The target is a copper-binding protein from Sphingomonadaceae, or possibly one domain of it. The binding site spreads mainly across its strands and neighbouring loops.

Target sequence: MKLTHSMRAASILLLVPIATGAFAQAGKPSAAAMKTGNGMGAITAVDAKGGTVTIKHGPIPSIGWPAMTMTFKAAPPSLLKGLRSGQRVAFTARAKGMAAEVTAISPH

The starting design is a 73-residue helical minibinder: SSSALRLMRRLFREFVREHPELSPEEAREYYREMRRAYRQFRRAHRGDASEEEERDFFQSPLFLLRQALEENQ

Modelled complex:
């Protein structure tokens, strides 16, 4: 099944209500086109209150990602307990549009 | 920083030129998402990221967007 309109509609709808204030959100974003892969890298920052971790990671060939620095939301946020800048980690990432999440992360 | 915002705007403008399939409305919405991602990055680094770290960071939201657009073709 092609996911072109569902994915763009979900992104657009999430942004448009913020921009206009009067525009109602139209339903949940689709989860259909999420890429998942395993990576390794070094933590450059942890924002426990915001529930994010920034990782300078190596390539993740299974999902076509080059080496780069990326900020991930932790799903769930409790995954960030005990993590610190400078730690090397192994993690499972998933991407949806311009957003990325970690669903598993541990010191390596 | 104002220099990081100018870099982000320049990189995004170049990205939009490479993707004529994007409507102006879609481009504006994706740019707002990129700015939101940058604010999260800045908060995590307490505003102290180096210029190199910021340049490295800007590559990731554009990479993810490019990958998503290519998968929908």
């Amino acid at each position: 099944m092609k996911l072109t309109h569902s994915m763009r509609a979900a992104s657009i709808l999430l942004l448009v209500p913020i921009a206009t204030g009067a525009f109602a959100q139209a339903g949940k974003p689709s989860a259909a086109a999420m890429k998942t892969g395993n990576g390794m890298g070094a933590i450059t920052a942890v924002d426990a209150k915001g529930g994010t971790v920034t990782i300078k990671h190596g390539p993740i060939p299974s999902i076509g990602w080059p080496a780069m620095t990326m900020t991930f939301k932790a799903a769930p946020p409790s995954l960030l307990k005990g993590l610190r800048s400078g730690q090397r980690v192994a993690f499972t990432a998933r991407a949806k549009g311009m957003a990325a999440e970690v669903t598993a992360i541990s010191p390596h | 920083s104002s220099s990081a915002l100018r870099l982000m705007r320049r990189l995004f403008r170049e990205f939009v030129r490479e993707h004529p399939e994007l409507s102006p409305e879609e481009a504006r919405e994706y740019y707002r998402e990129m700015r939101r991602a940058y604010r999260q990055f800045r908060r995590a680094h307490r505003g102290d990221a180096s210029e190199e770290e910021e340049r490295d960071f800007f590559q990731s939201p554009l990479f993810l967007l490019r990958q998503a657009l290519e998968e929908n073709q």

Nothing here is measured experimentally; structures and binding outcomes alike are computational predictions.

At the start, the binder's second helix meets the target's strand residues Thr44, Ala45, Asp47 and Thr54, while its third helix covers a nonpolar patch around target Trp65, Pro66, Met68 and Met70. Both helices touch target Met98. Each round makes substitutions in the incumbent, the best design so far.

## Round 1: Y30D and Q67Y

Do Y30D and Q67Y together weaken the interaction with the target? Yes, the predicted interaction weakens, and both are dropped.

In the second helix, binder Tyr30 rests against target Met98, whereas Asp30 forms a salt bridge with target Arg8 in a shifted pose. In the third, binder Gln67 hydrogen-bonds to target Trp65 and the Ile63 backbone. Tyr67 lies against target Lys35, Trp65 and Ala95 without those bonds. Either loss could account for the decline.

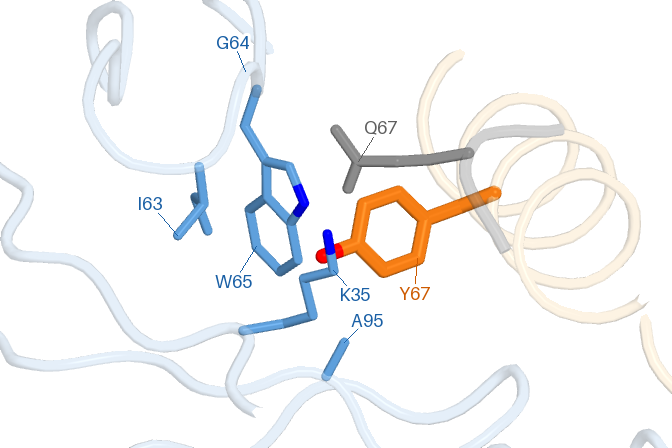
Q67Y is shown with the old side chain in gray, the new one in orange, and target Lys35, Ile63, Trp65 and Ala95 in blue. These views use one predicted model apiece and draw its polar contacts as dashes; the text follows the consensus of the predictions, so the two can differ.

## Round 2: H45Y and E71Y

Does the variant with H45Y and E71Y bind less well than the incumbent? No, it is predicted to bind about as well, and the incumbent stays.

Binder Tyr45 keeps the histidine's hydrogen bond to target Thr44 and its contact with Ala45 and Thr54, suggesting that another polar ring can serve here. Binder Tyr71 replaces a salt bridge to target Lys35 with a hydrogen bond. The pose moves, bringing binder Leu64 against target Ala99.

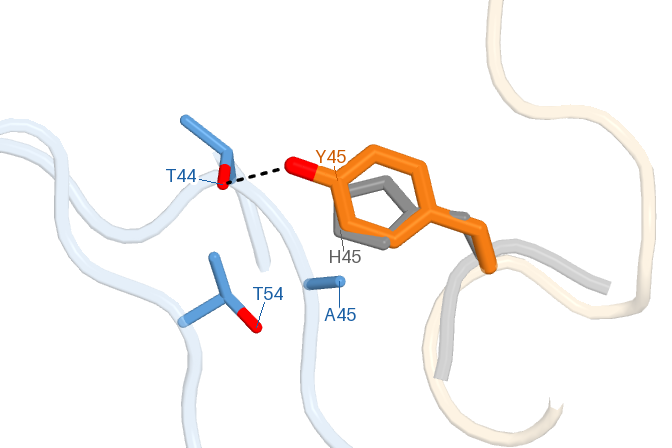
H45Y is shown beside target Thr44, Ala45 and Thr54.

## Round 3: R46G and A68E

Do R46G and A68E improve binding? No, computed binding stays about the same, and neither is kept.

Binder position 46 sits in a loop, without lasting target contact as arginine or glycine. Position 68, in the third helix, only grazes target Gly97 as alanine or glutamate. The pose shifts, but neither side chain seems to contribute much.

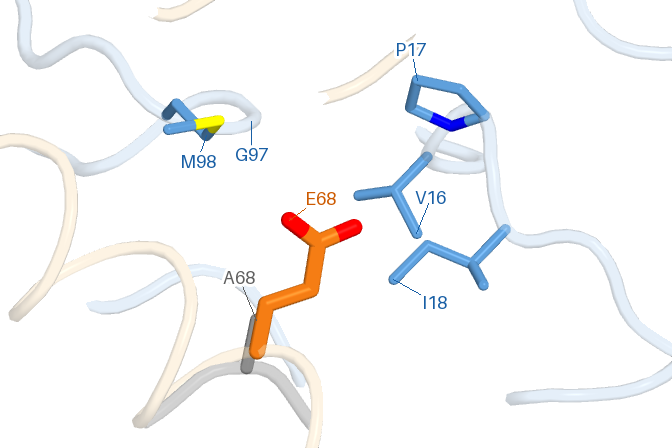
A68E is shown near target Val16, Pro17, Ile18, Gly97 and Met98, with the old binder laid onto the new pose.

## Round 4: D56E

Is D56E a favourable change for binding? It is predicted to be neutral, so Asp56 stays.

This third-helix binder residue lies at the edge of contact with target Lys56 and Thr69. Glutamate offers the same charge with a longer reach, yet its contact remains marginal in the altered pose.

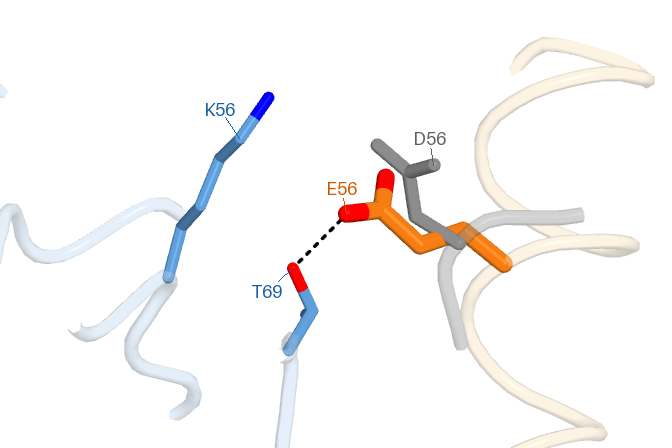
D56E is shown with target Lys56 and Thr69.

## Round 5: E18G

Does E18G leave binding better or worse than the incumbent's? Neither, as modelled binding looks about equal, and the substitution is set aside.

Binder position 18, in the first helix, has no persistent contact with the target before or after. Glycine generally destabilises helices, but no cost is apparent here.

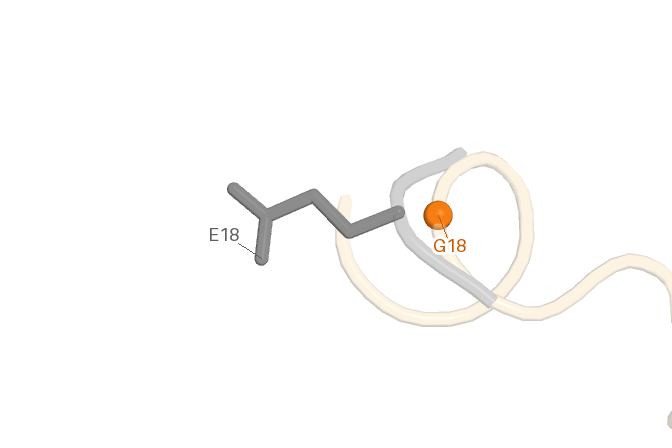
E18G is shown with no target residue close enough to be drawn.

## Round 6: E33M

Does E33M weaken the interaction? No, the predicted interaction is essentially unaffected, and Glu33 remains.

Glutamate and methionine both lean on target Met98 from the binder's second helix. As the pose adjusts, binder Asp56 gains a salt bridge to target Lys56, and binder His45 and Ser60 settle against target Thr44 and Met68, respectively. Binder Glu71 loses its packing with target Lys35, so gains and losses may offset each other.

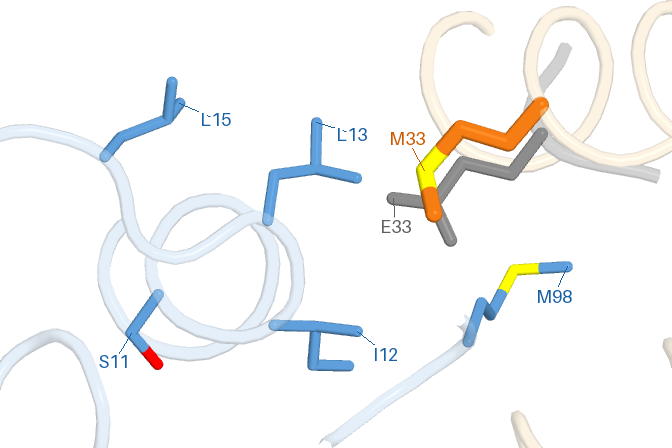
E33M is shown with target Ser11, Ile12, Leu13, Leu15 and Met98.

## Round 7: H45E

Does the H45E variant bind less well than the incumbent? Yes, it is predicted to bind less well and is discarded.

At the end of the binder's second helix, Glu45 still hydrogen-bonds to target Thr44 and touches Ala45, but loses Thr54. The pose shifts, and binder Glu71 no longer rests against target Lys35. Since tyrosine preserves the Thr54 contact in round 2, a ring probably supplies something that the hydrogen bond alone cannot.

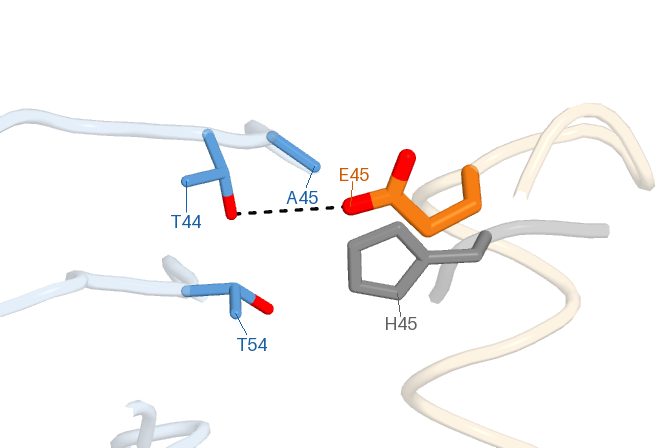
H45E is shown beside target Thr44, Ala45 and Thr54.

## Round 8: F63L

Does F63L make the design bind better? No, computed binding is worse, so Phe63 stays.

From the third helix, binder Phe63 spans target Trp65, Pro66 and Met68. Leucine misses Pro66, and in the shifted pose binder Gln67 loses contact with target Lys35. Aromatic rings sit well against proline and tryptophan, so the smaller aliphatic side chain likely covers this patch less effectively.

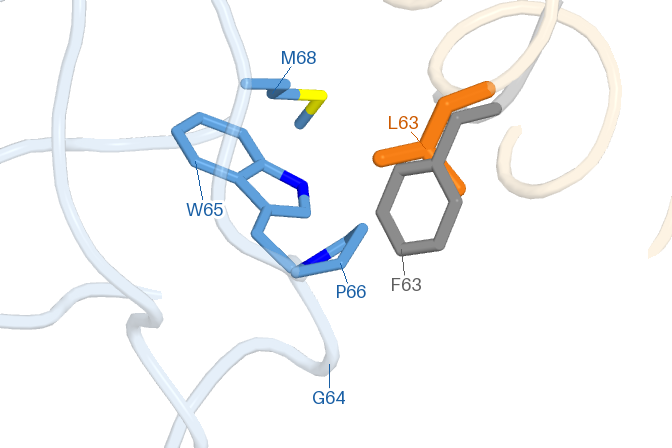
F63L is shown with target Gly64, Trp65, Pro66 and Met68.

## Round 9: S60K

Would S60K count as a favourable substitution? It is neither helpful nor harmful in the prediction, and is not adopted.

Binder Ser60, in the third helix, hydrogen-bonds to the target's Thr69 backbone and touches Met70. Lysine does the same and also reaches target Met68, while a change of pose brings binder Pro61 against target Met98. The contacts do not explain why this extra packing brings no gain.

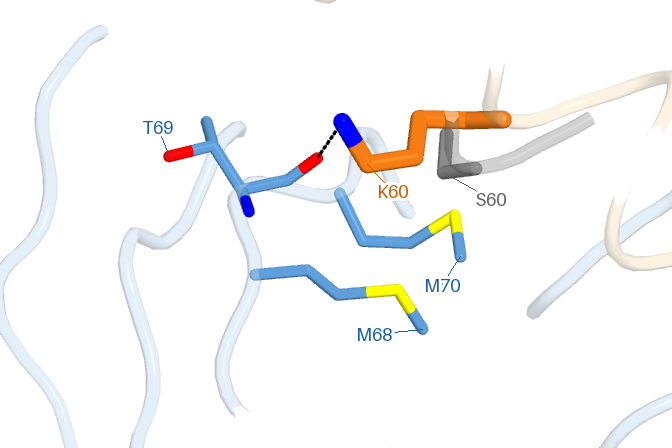
S60K is shown alongside target Met68, Thr69 and Met70.

## Round 10: R36E and F41Y

Is binding better or worse with R36E and F41Y? It is predicted to be about equal, and the incumbent stands.

Both lie in the binder's second helix. Position 36 makes no sustained target contact with either charge, and Tyr41 rests on target Thr54 as phenylalanine does. The pose shifts and binder Asp56 gains a hydrogen bond to target Thr69, without evident benefit.

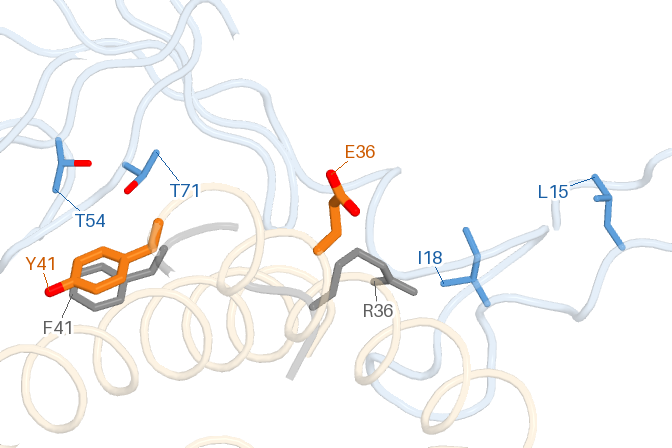
F41Y and R36E are shown with target Leu15, Ile18, Thr54 and Thr71.

## Round 11: H45V and Q67R

Do H45V and Q67R weaken the interaction? Yes, the computed interaction is weaker, and both are rejected.

In the incumbent, binder His45 hydrogen-bonds to target Thr44, and binder Gln67 to target Trp65 and the Ile63 backbone. The variant cannot be placed reliably, so its contacts are unknown. Valine has no polar group and arginine lacks glutamine's hydrogen-bond acceptor, so either could be responsible.

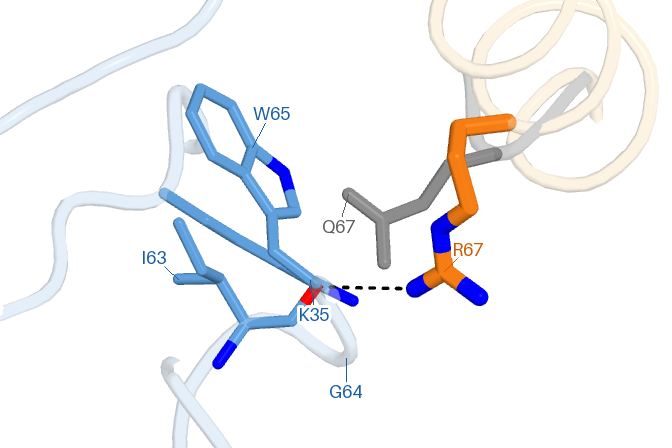
Q67R is shown with target Lys35, Ile63, Gly64 and Trp65.

## Round 12: E33K and L64I

Does the variant carrying E33K and L64I bind less well than the incumbent? Yes, it is predicted to bind far less well, and neither substitution survives.

Binder Glu33 touches target Met98, while binder Leu64 nestles among target Trp65, Met70 and Met98. No trustworthy pose emerges for the variant. Isoleucine branches closer to the backbone and may fit poorly, but the charge reversal at position 33 could also contribute.

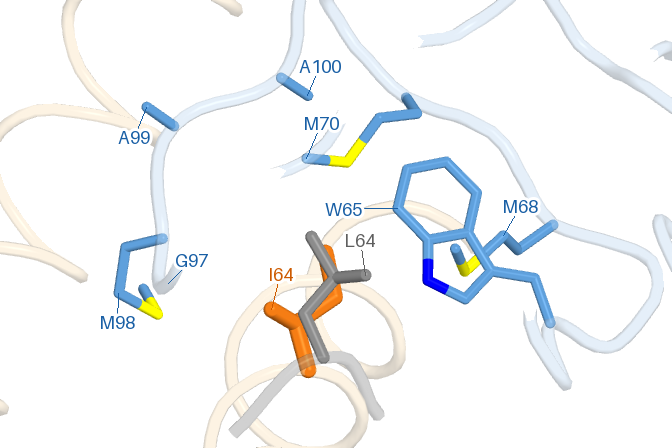
L64I is shown among target Trp65, Met68, Met70, Met98 and Ala99.

## Round 13: A44H

Does A44H improve binding? No, predicted binding is far worse, and Ala44 is retained.

Binder Ala44, in the second helix, lightly brushes target Ala45, Val46, Asp47, Thr52 and Thr54. Its methyl group may occupy a gap too narrow for histidine, though the variant's placement is too uncertain to confirm a clash. Light contact need not mean spare room.

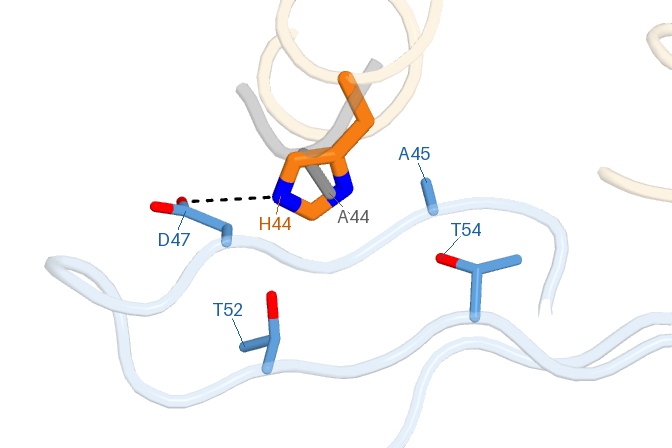
A44H is shown with target Ala45, Asp47, Thr52 and Thr54.

## Round 14: D48R and R66K

Are D48R and R66K favourable for binding? Yes, the pair is predicted to be favourable, and this variant becomes the incumbent.

Neither binder position, 48 in a loop or 66 in the third helix, holds a steady target contact before or after. The pose shifts and binder Leu64 gains contact with target Ala99. The benefit may be indirect, and it cannot be assigned to either substitution alone.

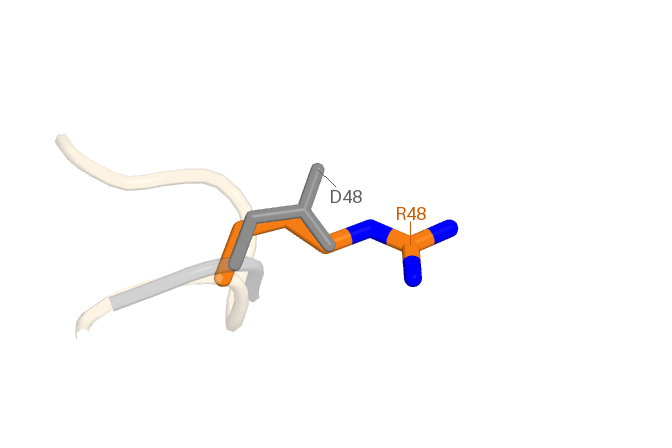
D48R is shown with no target residue near enough to be drawn.

## Round 15: Q40L

Does Q40L leave binding better or worse than the incumbent's? Modelled binding is better, and Q40L is carried forward with D48R and R66K.

In the binder's second helix, Gln40 has no stable target contact, while Leu40 just reaches target Thr71. Binder Ser60 gains contact with target Met68 as binder Leu64 loses target Ala99. Leucine's nonpolar surface and preference for helices may help, but such faint contact does not fully explain the gain.

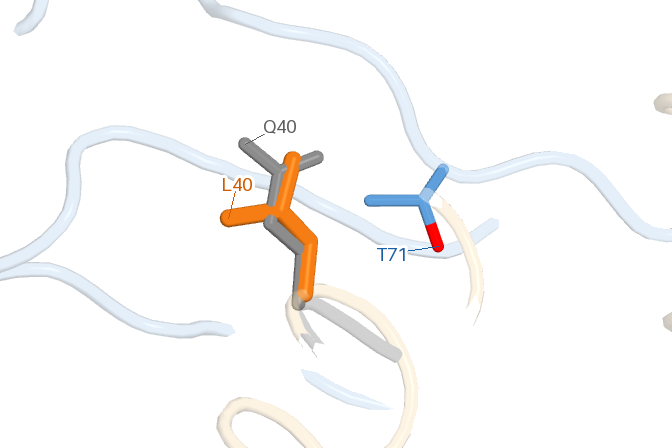
Q40L is shown near target Thr71.

## Round 16: E53A and L64R

Do E53A and L64R weaken the interaction? Yes, the predicted interaction is much weaker, and both are dropped.

Binder position 53, in the third helix, has no lasting target contact in either form. Binder Arg64 still lies among target Trp65, Met70 and Met98, and adds hydrogen bonds to the Gly97 and Ala99 backbones. However, the pose shifts, separating binder Tyr30 from target Met98 and binder Gln67 from target Lys35. Placing a charge in this nonpolar patch plausibly costs more than the bonds return, although L64R is not tested alone.

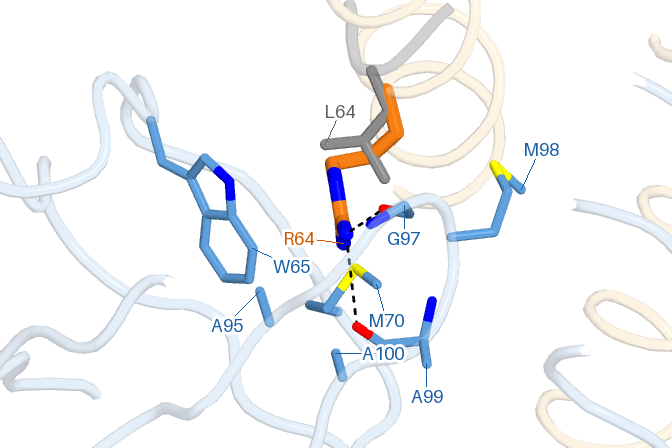
L64R is shown among target Trp65, Met70, Gly97, Met98 and Ala99.

## Round 17: P61L

Does the P61L variant bind less well than the incumbent? No, it is predicted to bind better and takes its place.

Binder Pro61 only skims target Met98, whereas leucine lies against both Met70 and Met98. Nearby in the third helix, binder Phe57 gains target Met70 and Thr71, and binder Leu64 gains Met68, while binder Ser60 loses Met70 and Phe63 loses Met68. Leucine probably suits the flexible, nonpolar methionines, and removing proline may also make the helix more regular.

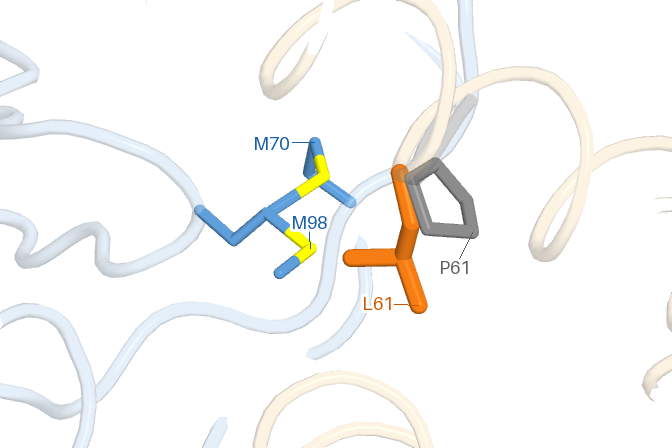
P61L is shown with target Met70 and Met98.

## Round 18: N72Q

Does N72Q make the design bind better? No, computed binding stays about the same, so Asn72 remains.

Near the binder's C terminus, Asn72 grazes target Ala31 and Ala32. The longer glutamine makes no consistent contact, suggesting that this edge of the interface contributes little.

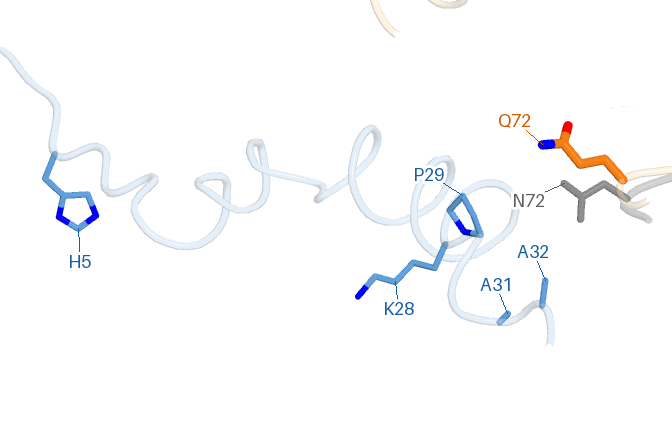
N72Q is shown with target His5, Lys28, Pro29, Ala31 and Ala32.

## The best design

The best design carries Q40L, D48R, P61L and R66K. It is predicted to bind far better than the start, with a confidently modelled interface.

Final sequence: SSSALRLMRRLFREFVREHPELSPEEAREYYREMRRAYRLFRRAHRGRASEEEERDFFQSLLFLLKQALEENQ

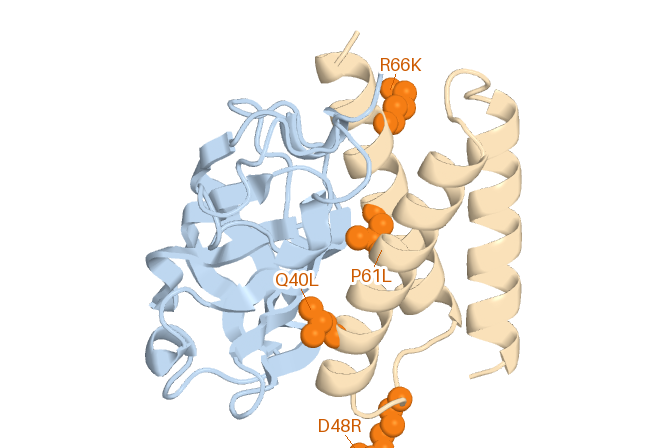
The whole final complex is shown with the target in pale blue, the binder in pale orange, and side chains that differ from the start as orange spheres.

## What does this target want from a binder?

The predictions favour nonpolar coverage of target Trp65, Pro66, Met68, Met70 and Met98. The binder's third helix supplies it with leucines at 61 and 64 and an aromatic ring at 63, supported by Phe57, Leu65 and, from the second helix, Met34. Leucine is also favoured at binder position 40, as is the pairing of Arg48 with Lys66, for less clear reasons.

Around that patch, the favoured design keeps a hydrogen-bonding ring at binder position 45 and glutamine at 67. Binder Glu26, Arg43, Asp56 and Glu71 form salt bridges with target Lys28, Asp47, Lys56 and Lys35, respectively, though none is shown to be essential.

The predictions argue against bulk at binder position 44, glutamate at 45 and trading the ring at 63 for leucine. On the less certain evidence of paired substitutions, they also discourage replacing Gln67, or putting a charged or beta-branched side chain at 64.